Designing a minibinder against a Saprospira IS200/IS605 family transposase

The target, an IS200/IS605 family transposase from Saprospira or possibly one domain of it: MPIDYIYIHIVWSTKNRHAVFSPEEMIKMSKIIDDIATKNKIFLLAVNGYKDHIHCLLQLKRSQSLSSIIQRLKGSSSFIYNKSVANEQKIQWQRGSFSESVQPEAVEKVIKYIRYQEHIHRNREFKFLDFKHWG

The starting binder, 92 residues long: EKIYILELKSKKEPITLRLIIESDGETIFEVSIEVRKGDELVADFPAFGNYTKEEFKKVAEKLVSALEKEEPGISKELIEKLKKAFEEFLKQ

The site combined a sheet surface of the target (H9, V11, H53, H55, F98, E100) with the loops carrying N16, R17 and Q94 to S97, flanked by helical residues including Y113 and R124. The binder ran its fourth strand along the Q94 loop and rested its first helix against target F98. All structures and binding effects here were computed, not measured, and may be mistaken. Each trial was compared with the best design so far, called the reference. Substitutions always refer to the binder.

The first trial, G49R in the loop after the fourth strand, made predicted affinity much higher. The glycine had only grazed target Y113, whereas the arginine lay against H9 and formed a salt bridge with E100. Binder Y51 also settled against E100. A long side chain apparently filled space that glycine had left empty, and this design became the reference.

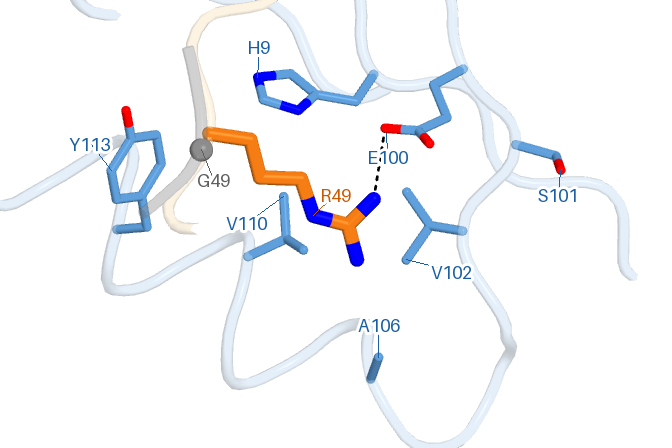
G49R near target H9, E100 and Y113, with the old side chain gray, the new one orange and target residues blue. Here and below, any dashes link polar atoms that lie close in one sampled model; the text counts only contacts that most of the models share.

Next door, F48N was predicted to destabilize the complex severely. The phenylalanine had nestled against target V11, R17 and H53. Asparagine hydrogen-bonded to H53 but gave up that packing, and binder P46 lost touch with target S97. A small polar group was probably a poor exchange for nonpolar bulk, so F48 stayed.

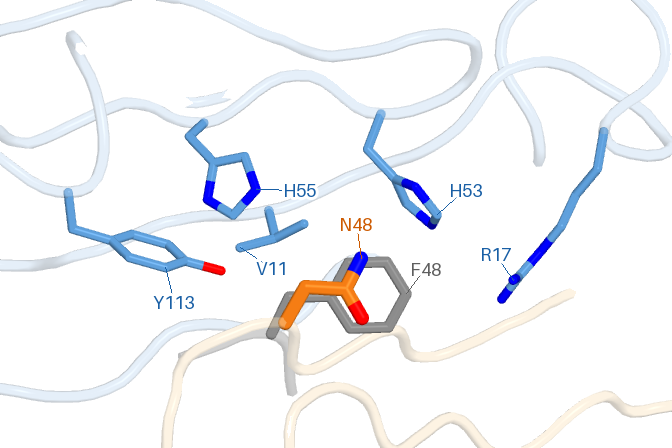
F48N among target V11, R17, H53, H55 and Y113.

K9N and F29Y, tried together, sent computed binding far down. In the reference, the loop residue K9 made a backbone hydrogen bond with target W134, and F29 on the third strand leaned on R124. The variant could not be placed reliably on the target, leaving no way to say which substitution was responsible. Neither was kept.

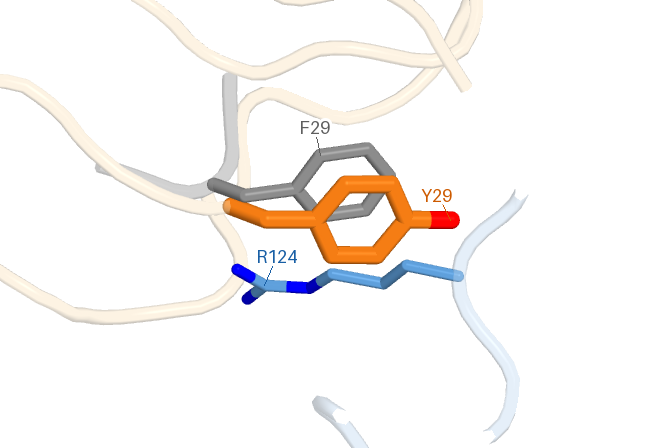
F29Y beside target R124.

With E30N, also on the third strand, predicted affinity was essentially unchanged. The glutamate had a hydrogen bond to target H121 and a salt bridge to R124, while asparagine merely brushed them and Y113. Binder E22 lost its own bridge to R124, but Y4 and F89 picked up target W134, which may have compensated. The reference stood.

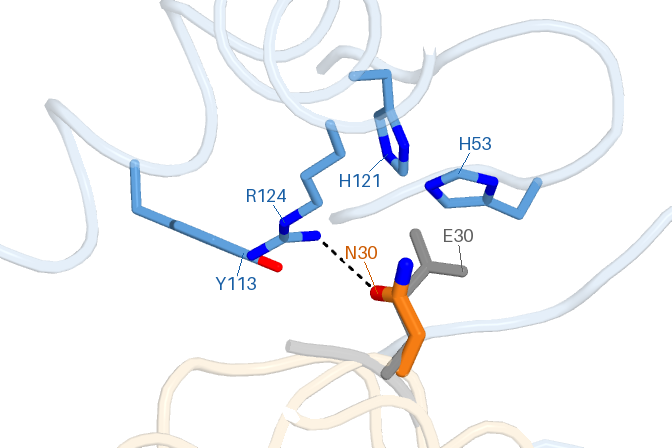
E30N near target Y113, H121 and R124.

The pair L41R and E71F left the binder much less likely to bind, by the model. L41 on the fourth strand had rested against target N16 and Q94, and E71, in a loop, had paired with R95. No dependable complex emerged, and both were dropped. Bringing a positive charge near target R17 and removing the partner of R95 were both plausible liabilities.

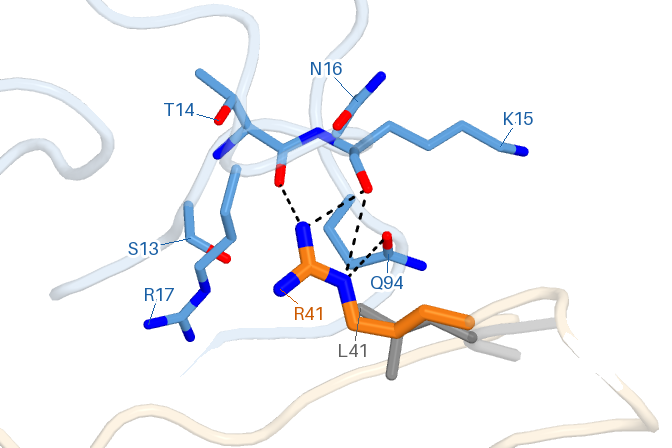
L41R beside target N16, R17 and Q94.

For E7D with F45Y, the predicted effect was positive. On the first strand, E7 had made backbone hydrogen bonds with target K132 and W134, whereas the aspartate held no lasting contact. On the fourth, tyrosine covered target G96 just as phenylalanine had; glycine leaves room for a ring to lie close to the backbone. These contacts did not explain the gain or assign it to either substitution. Both entered the reference.

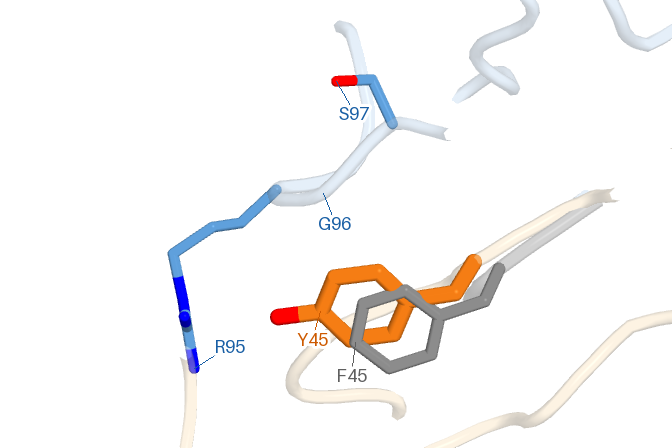
F45Y beside target R95, G96 and S97.

L41M alone left computed binding about level. Methionine preserved the leucine's contacts with target N16 and Q94, including the backbone hydrogen bond, and also reached R17. Binder V42 gained a backbone bond to R95, and E1 a salt bridge to R124. The extra contacts brought no clear benefit, and the substitution was set aside.

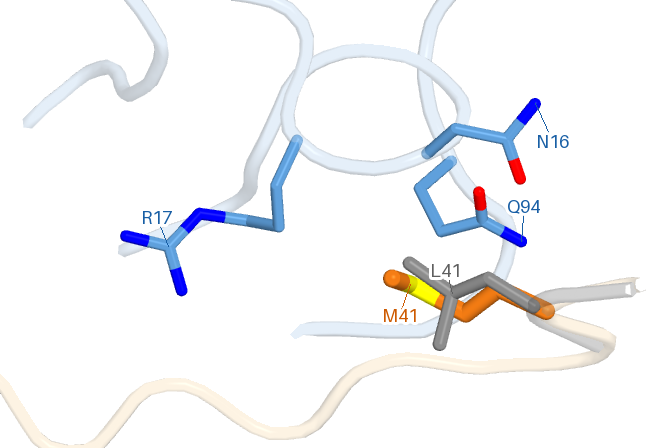
L41M against target N16, R17 and Q94.

Combining E30S with L41V made predicted affinity far lower. Serine lost the salt bridge to target R124 and found no steady replacement, while valine still touched N16 and Q94 and added a backbone bond to N16. Since E30N had given up the same bridge at little cost, its loss was an incomplete explanation. The shorter, branched valine may have contributed. The pair was discarded.

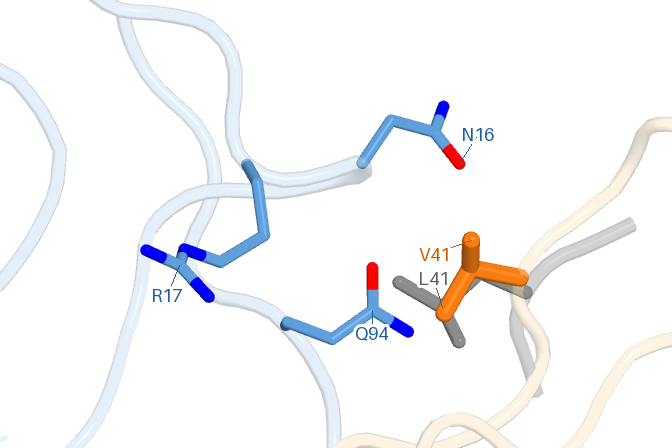
L41V against target N16, R17 and Q94.

K2R with E30M had a strongly negative predicted effect. On the first strand, K2 had only skimmed target L129 and D130. Arginine pressed against L129 but came near the like charge of K127, and methionine at 30 held no stable contact in place of the bridge to R124. Binder K62 also lost target F98 and E100. Any of these might have mattered, and the reference was retained.

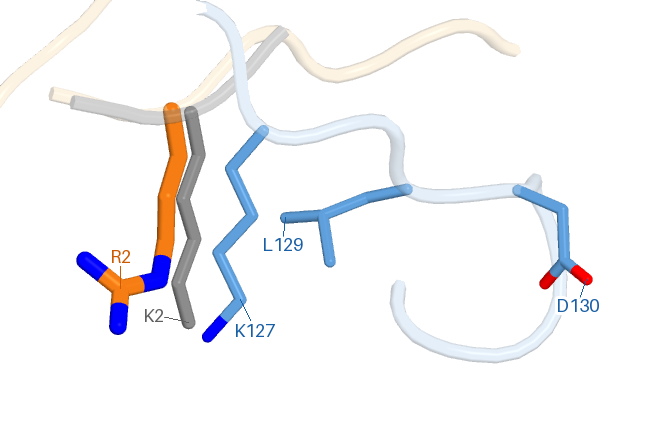
K2R near target K127, L129 and D130.

L41M returned alongside F48I, and the pair was predicted to stabilize the complex. Methionine again added target R17 to its neighbors. Isoleucine kept V11 and H53 and gained H55, giving up the phenylalanine's contact with R17 and its backbone bond to Y113. Binder E30 switched its salt bridge from R124 to R17. Because L41M alone had been neutral, F48I probably supplied the gain, by itself or with the methionine's help. A compact hydrophobe seemed to suit this patch of sheet, and both were carried forward.

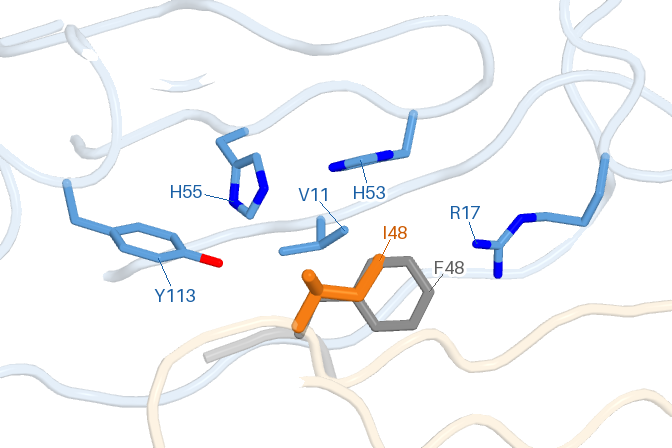
F48I among target V11, R17, H53, H55 and Y113.

Computed binding went up with R49F. The arginine had by now been touching target H9 and Y113 as well as pairing with E100. Phenylalanine surrendered the salt bridge, kept H9 and Y113, and added K109 and V110. Filling this largely nonpolar space between sheet and helix seemed to be worth more than the charge pair. This became the reference.

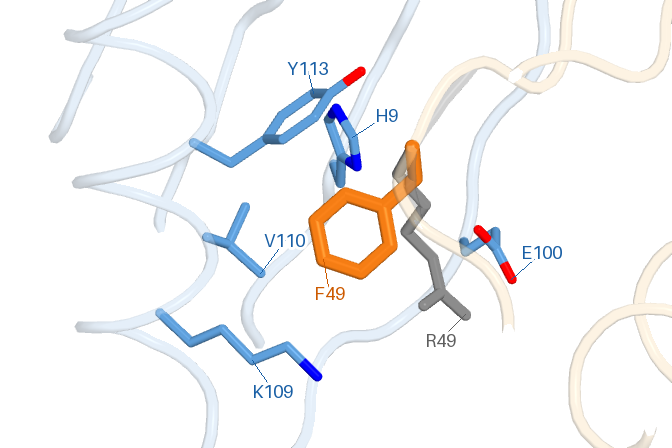
R49F among target H9, E100, K109, V110 and Y113.

Y45W was predicted to be strongly destabilizing. Tyrosine had lain over target G96, but with tryptophan the model found no convincing bound arrangement. The larger ring may not have fitted so close to the target backbone, and Y45 remained.

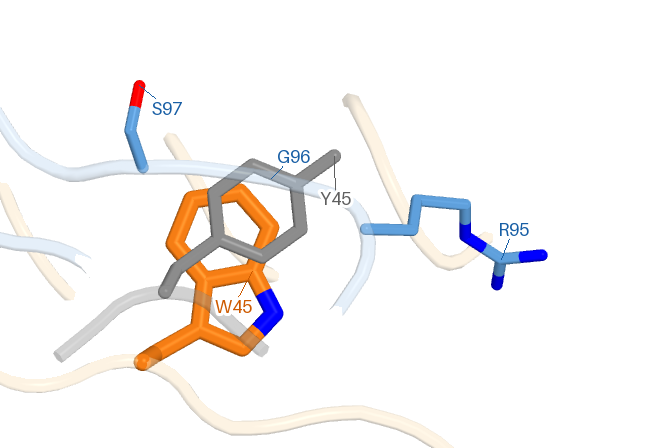
Y45W beside target R95, G96 and S97.

I5Q, on the first strand, made no appreciable difference to predicted affinity. Although I5 had touched target F131 in the starting design, it had no persistent contact in the reference, and neither did glutamine. The position appeared peripheral, and the substitution was not adopted.

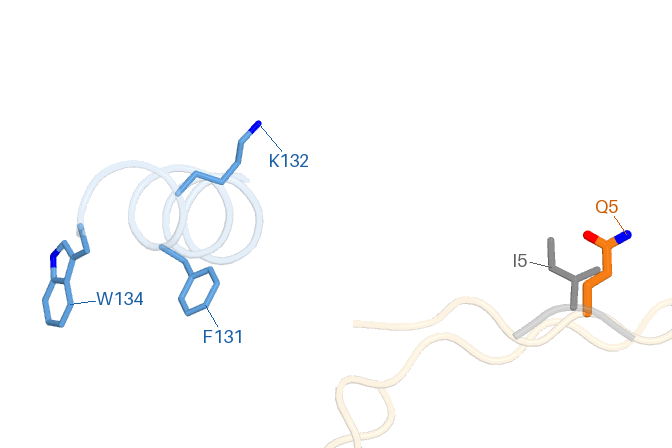
I5Q near target F131, K132 and W134.

After E30Y, the binder was far less likely to bind, by the model. The glutamate had been paired with target R17, and the tyrosine variant gave no trustworthy complex. Given the earlier tolerance of asparagine, crowding by the ring may have mattered as well as the lost charge. E30 was kept.

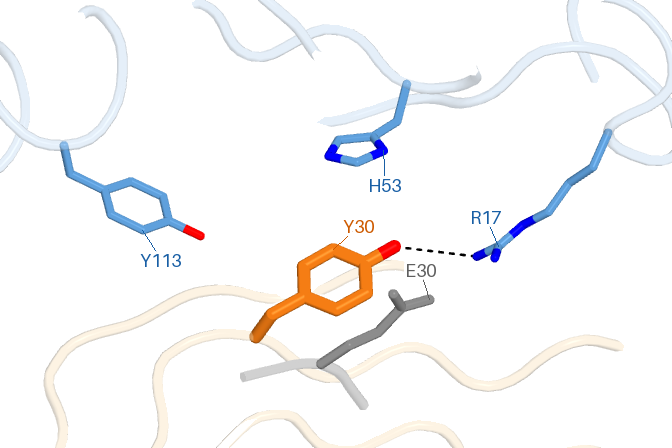
E30Y near target R17, H53 and Y113.

Predicted affinity was much lower for I5M with L63Y. I5 had no steady target partner, whereas L63 on the first helix sat against target F98. The variant's position on the target was unresolved. As position 5 had accepted glutamine, the bulkier tyrosine at 63 was the likelier cause, though it was never tested alone. Neither was retained.

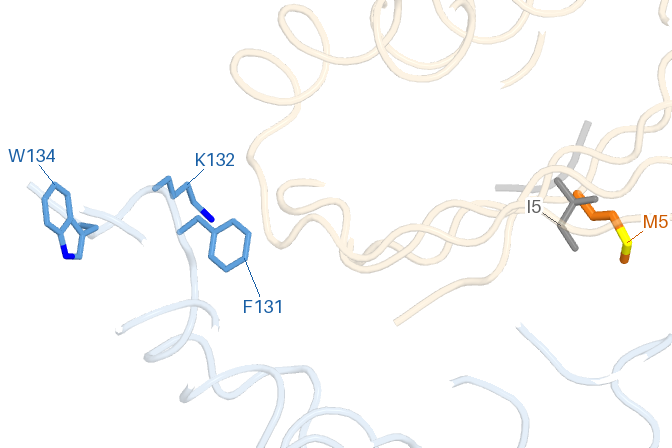
I5M near target F131, K132 and W134.

Y45A drove computed binding sharply down. It removed the ring covering target G96, and no reliable complex was obtained. Together with the tryptophan result, this suggested a narrow size preference, met by phenylalanine or tyrosine. The reference stayed as it was.

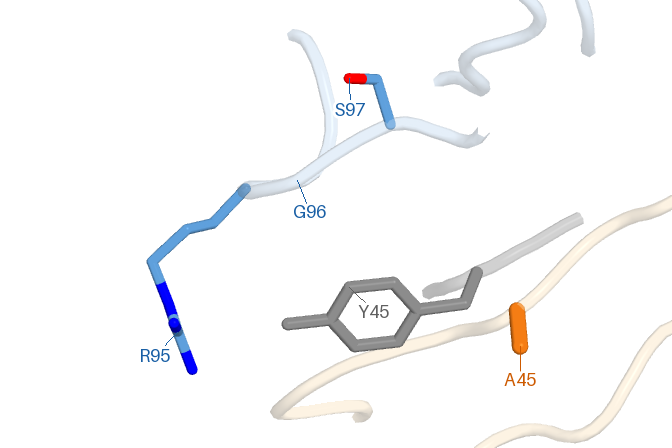
Y45A beside target R95, G96 and S97.

F49G restored the starting residue, with a large negative predicted effect. The phenylalanine's contacts with target H9, K109, V110 and Y113 shrank to a glancing touch on Y113, and binder Y51 came away from E100. This supported the idea that the position needed a substantial side chain, and F49 stayed.

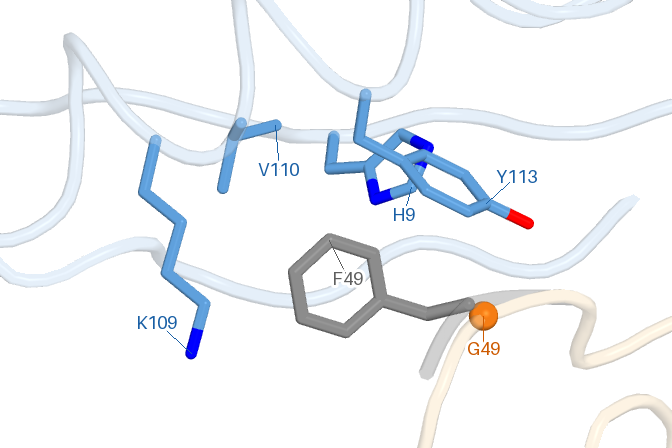
F49G among target H9, K109, V110 and Y113.

V42Q, on the fourth strand, was predicted to be roughly neutral. Glutamine kept the valine's backbone hydrogen bond to target R95 and added another to Q94. The position worked through its main chain, which probably explained the indifference to side chain. Valine was retained.

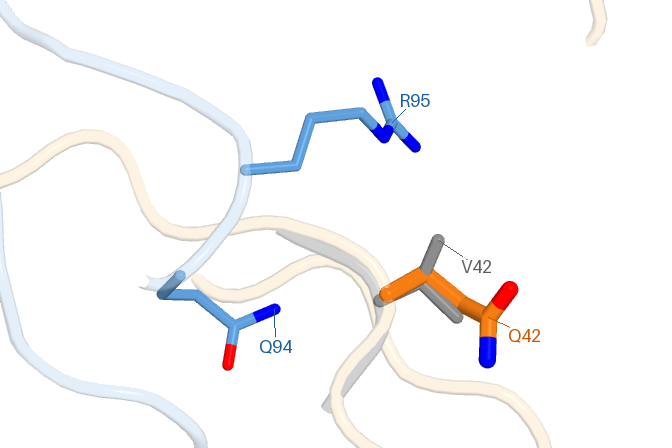
V42Q beside target Q94 and R95.

The best design overall was the one reached with R49F. It differed from the start by E7D, L41M, F45Y, F48I and G49F, and had much higher predicted affinity and a confidently modelled interface.

Its sequence: EKIYILDLKSKKEPITLRLIIESDGETIFEVSIEVRKGDEMVADYPAIFNYTKEEFKKVAEKLVSALEKEEPGISKELIEKLKKAFEEFLKQ

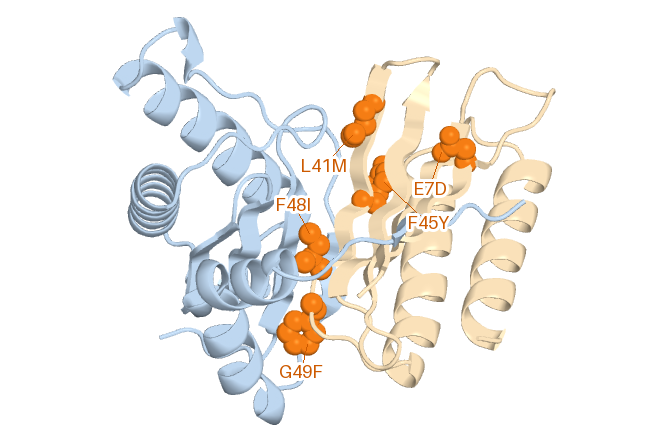
The final complex, with the target pale blue, the binder pale orange and the side chains that differ from the start as orange spheres.

For this target, the predictions favored a binder strand that hydrogen-bonds to the Q94 and R95 region through the backbone of positions 41, 42 and 44, with D44 also engaging target S13 and R17. Along it, they favored leucine or methionine at 41, phenylalanine or tyrosine at 45 over G96, and a hydrophobe at 48 against V11, H53 and H55, with isoleucine the best tried. Position 49 needed bulk, preferably phenylalanine reaching H9, V110 and Y113. The best design also kept binder V59, K62 and L63 against target F98, and acidic E22, E30 and E71 opposite R124, R17 and R95, although most of these were never tested singly. The predictions argued against glycine at 49, asparagine at 48, alanine or tryptophan at 45 and tyrosine at 30, and less certainly against arginine or valine at 41 and tyrosine at 63.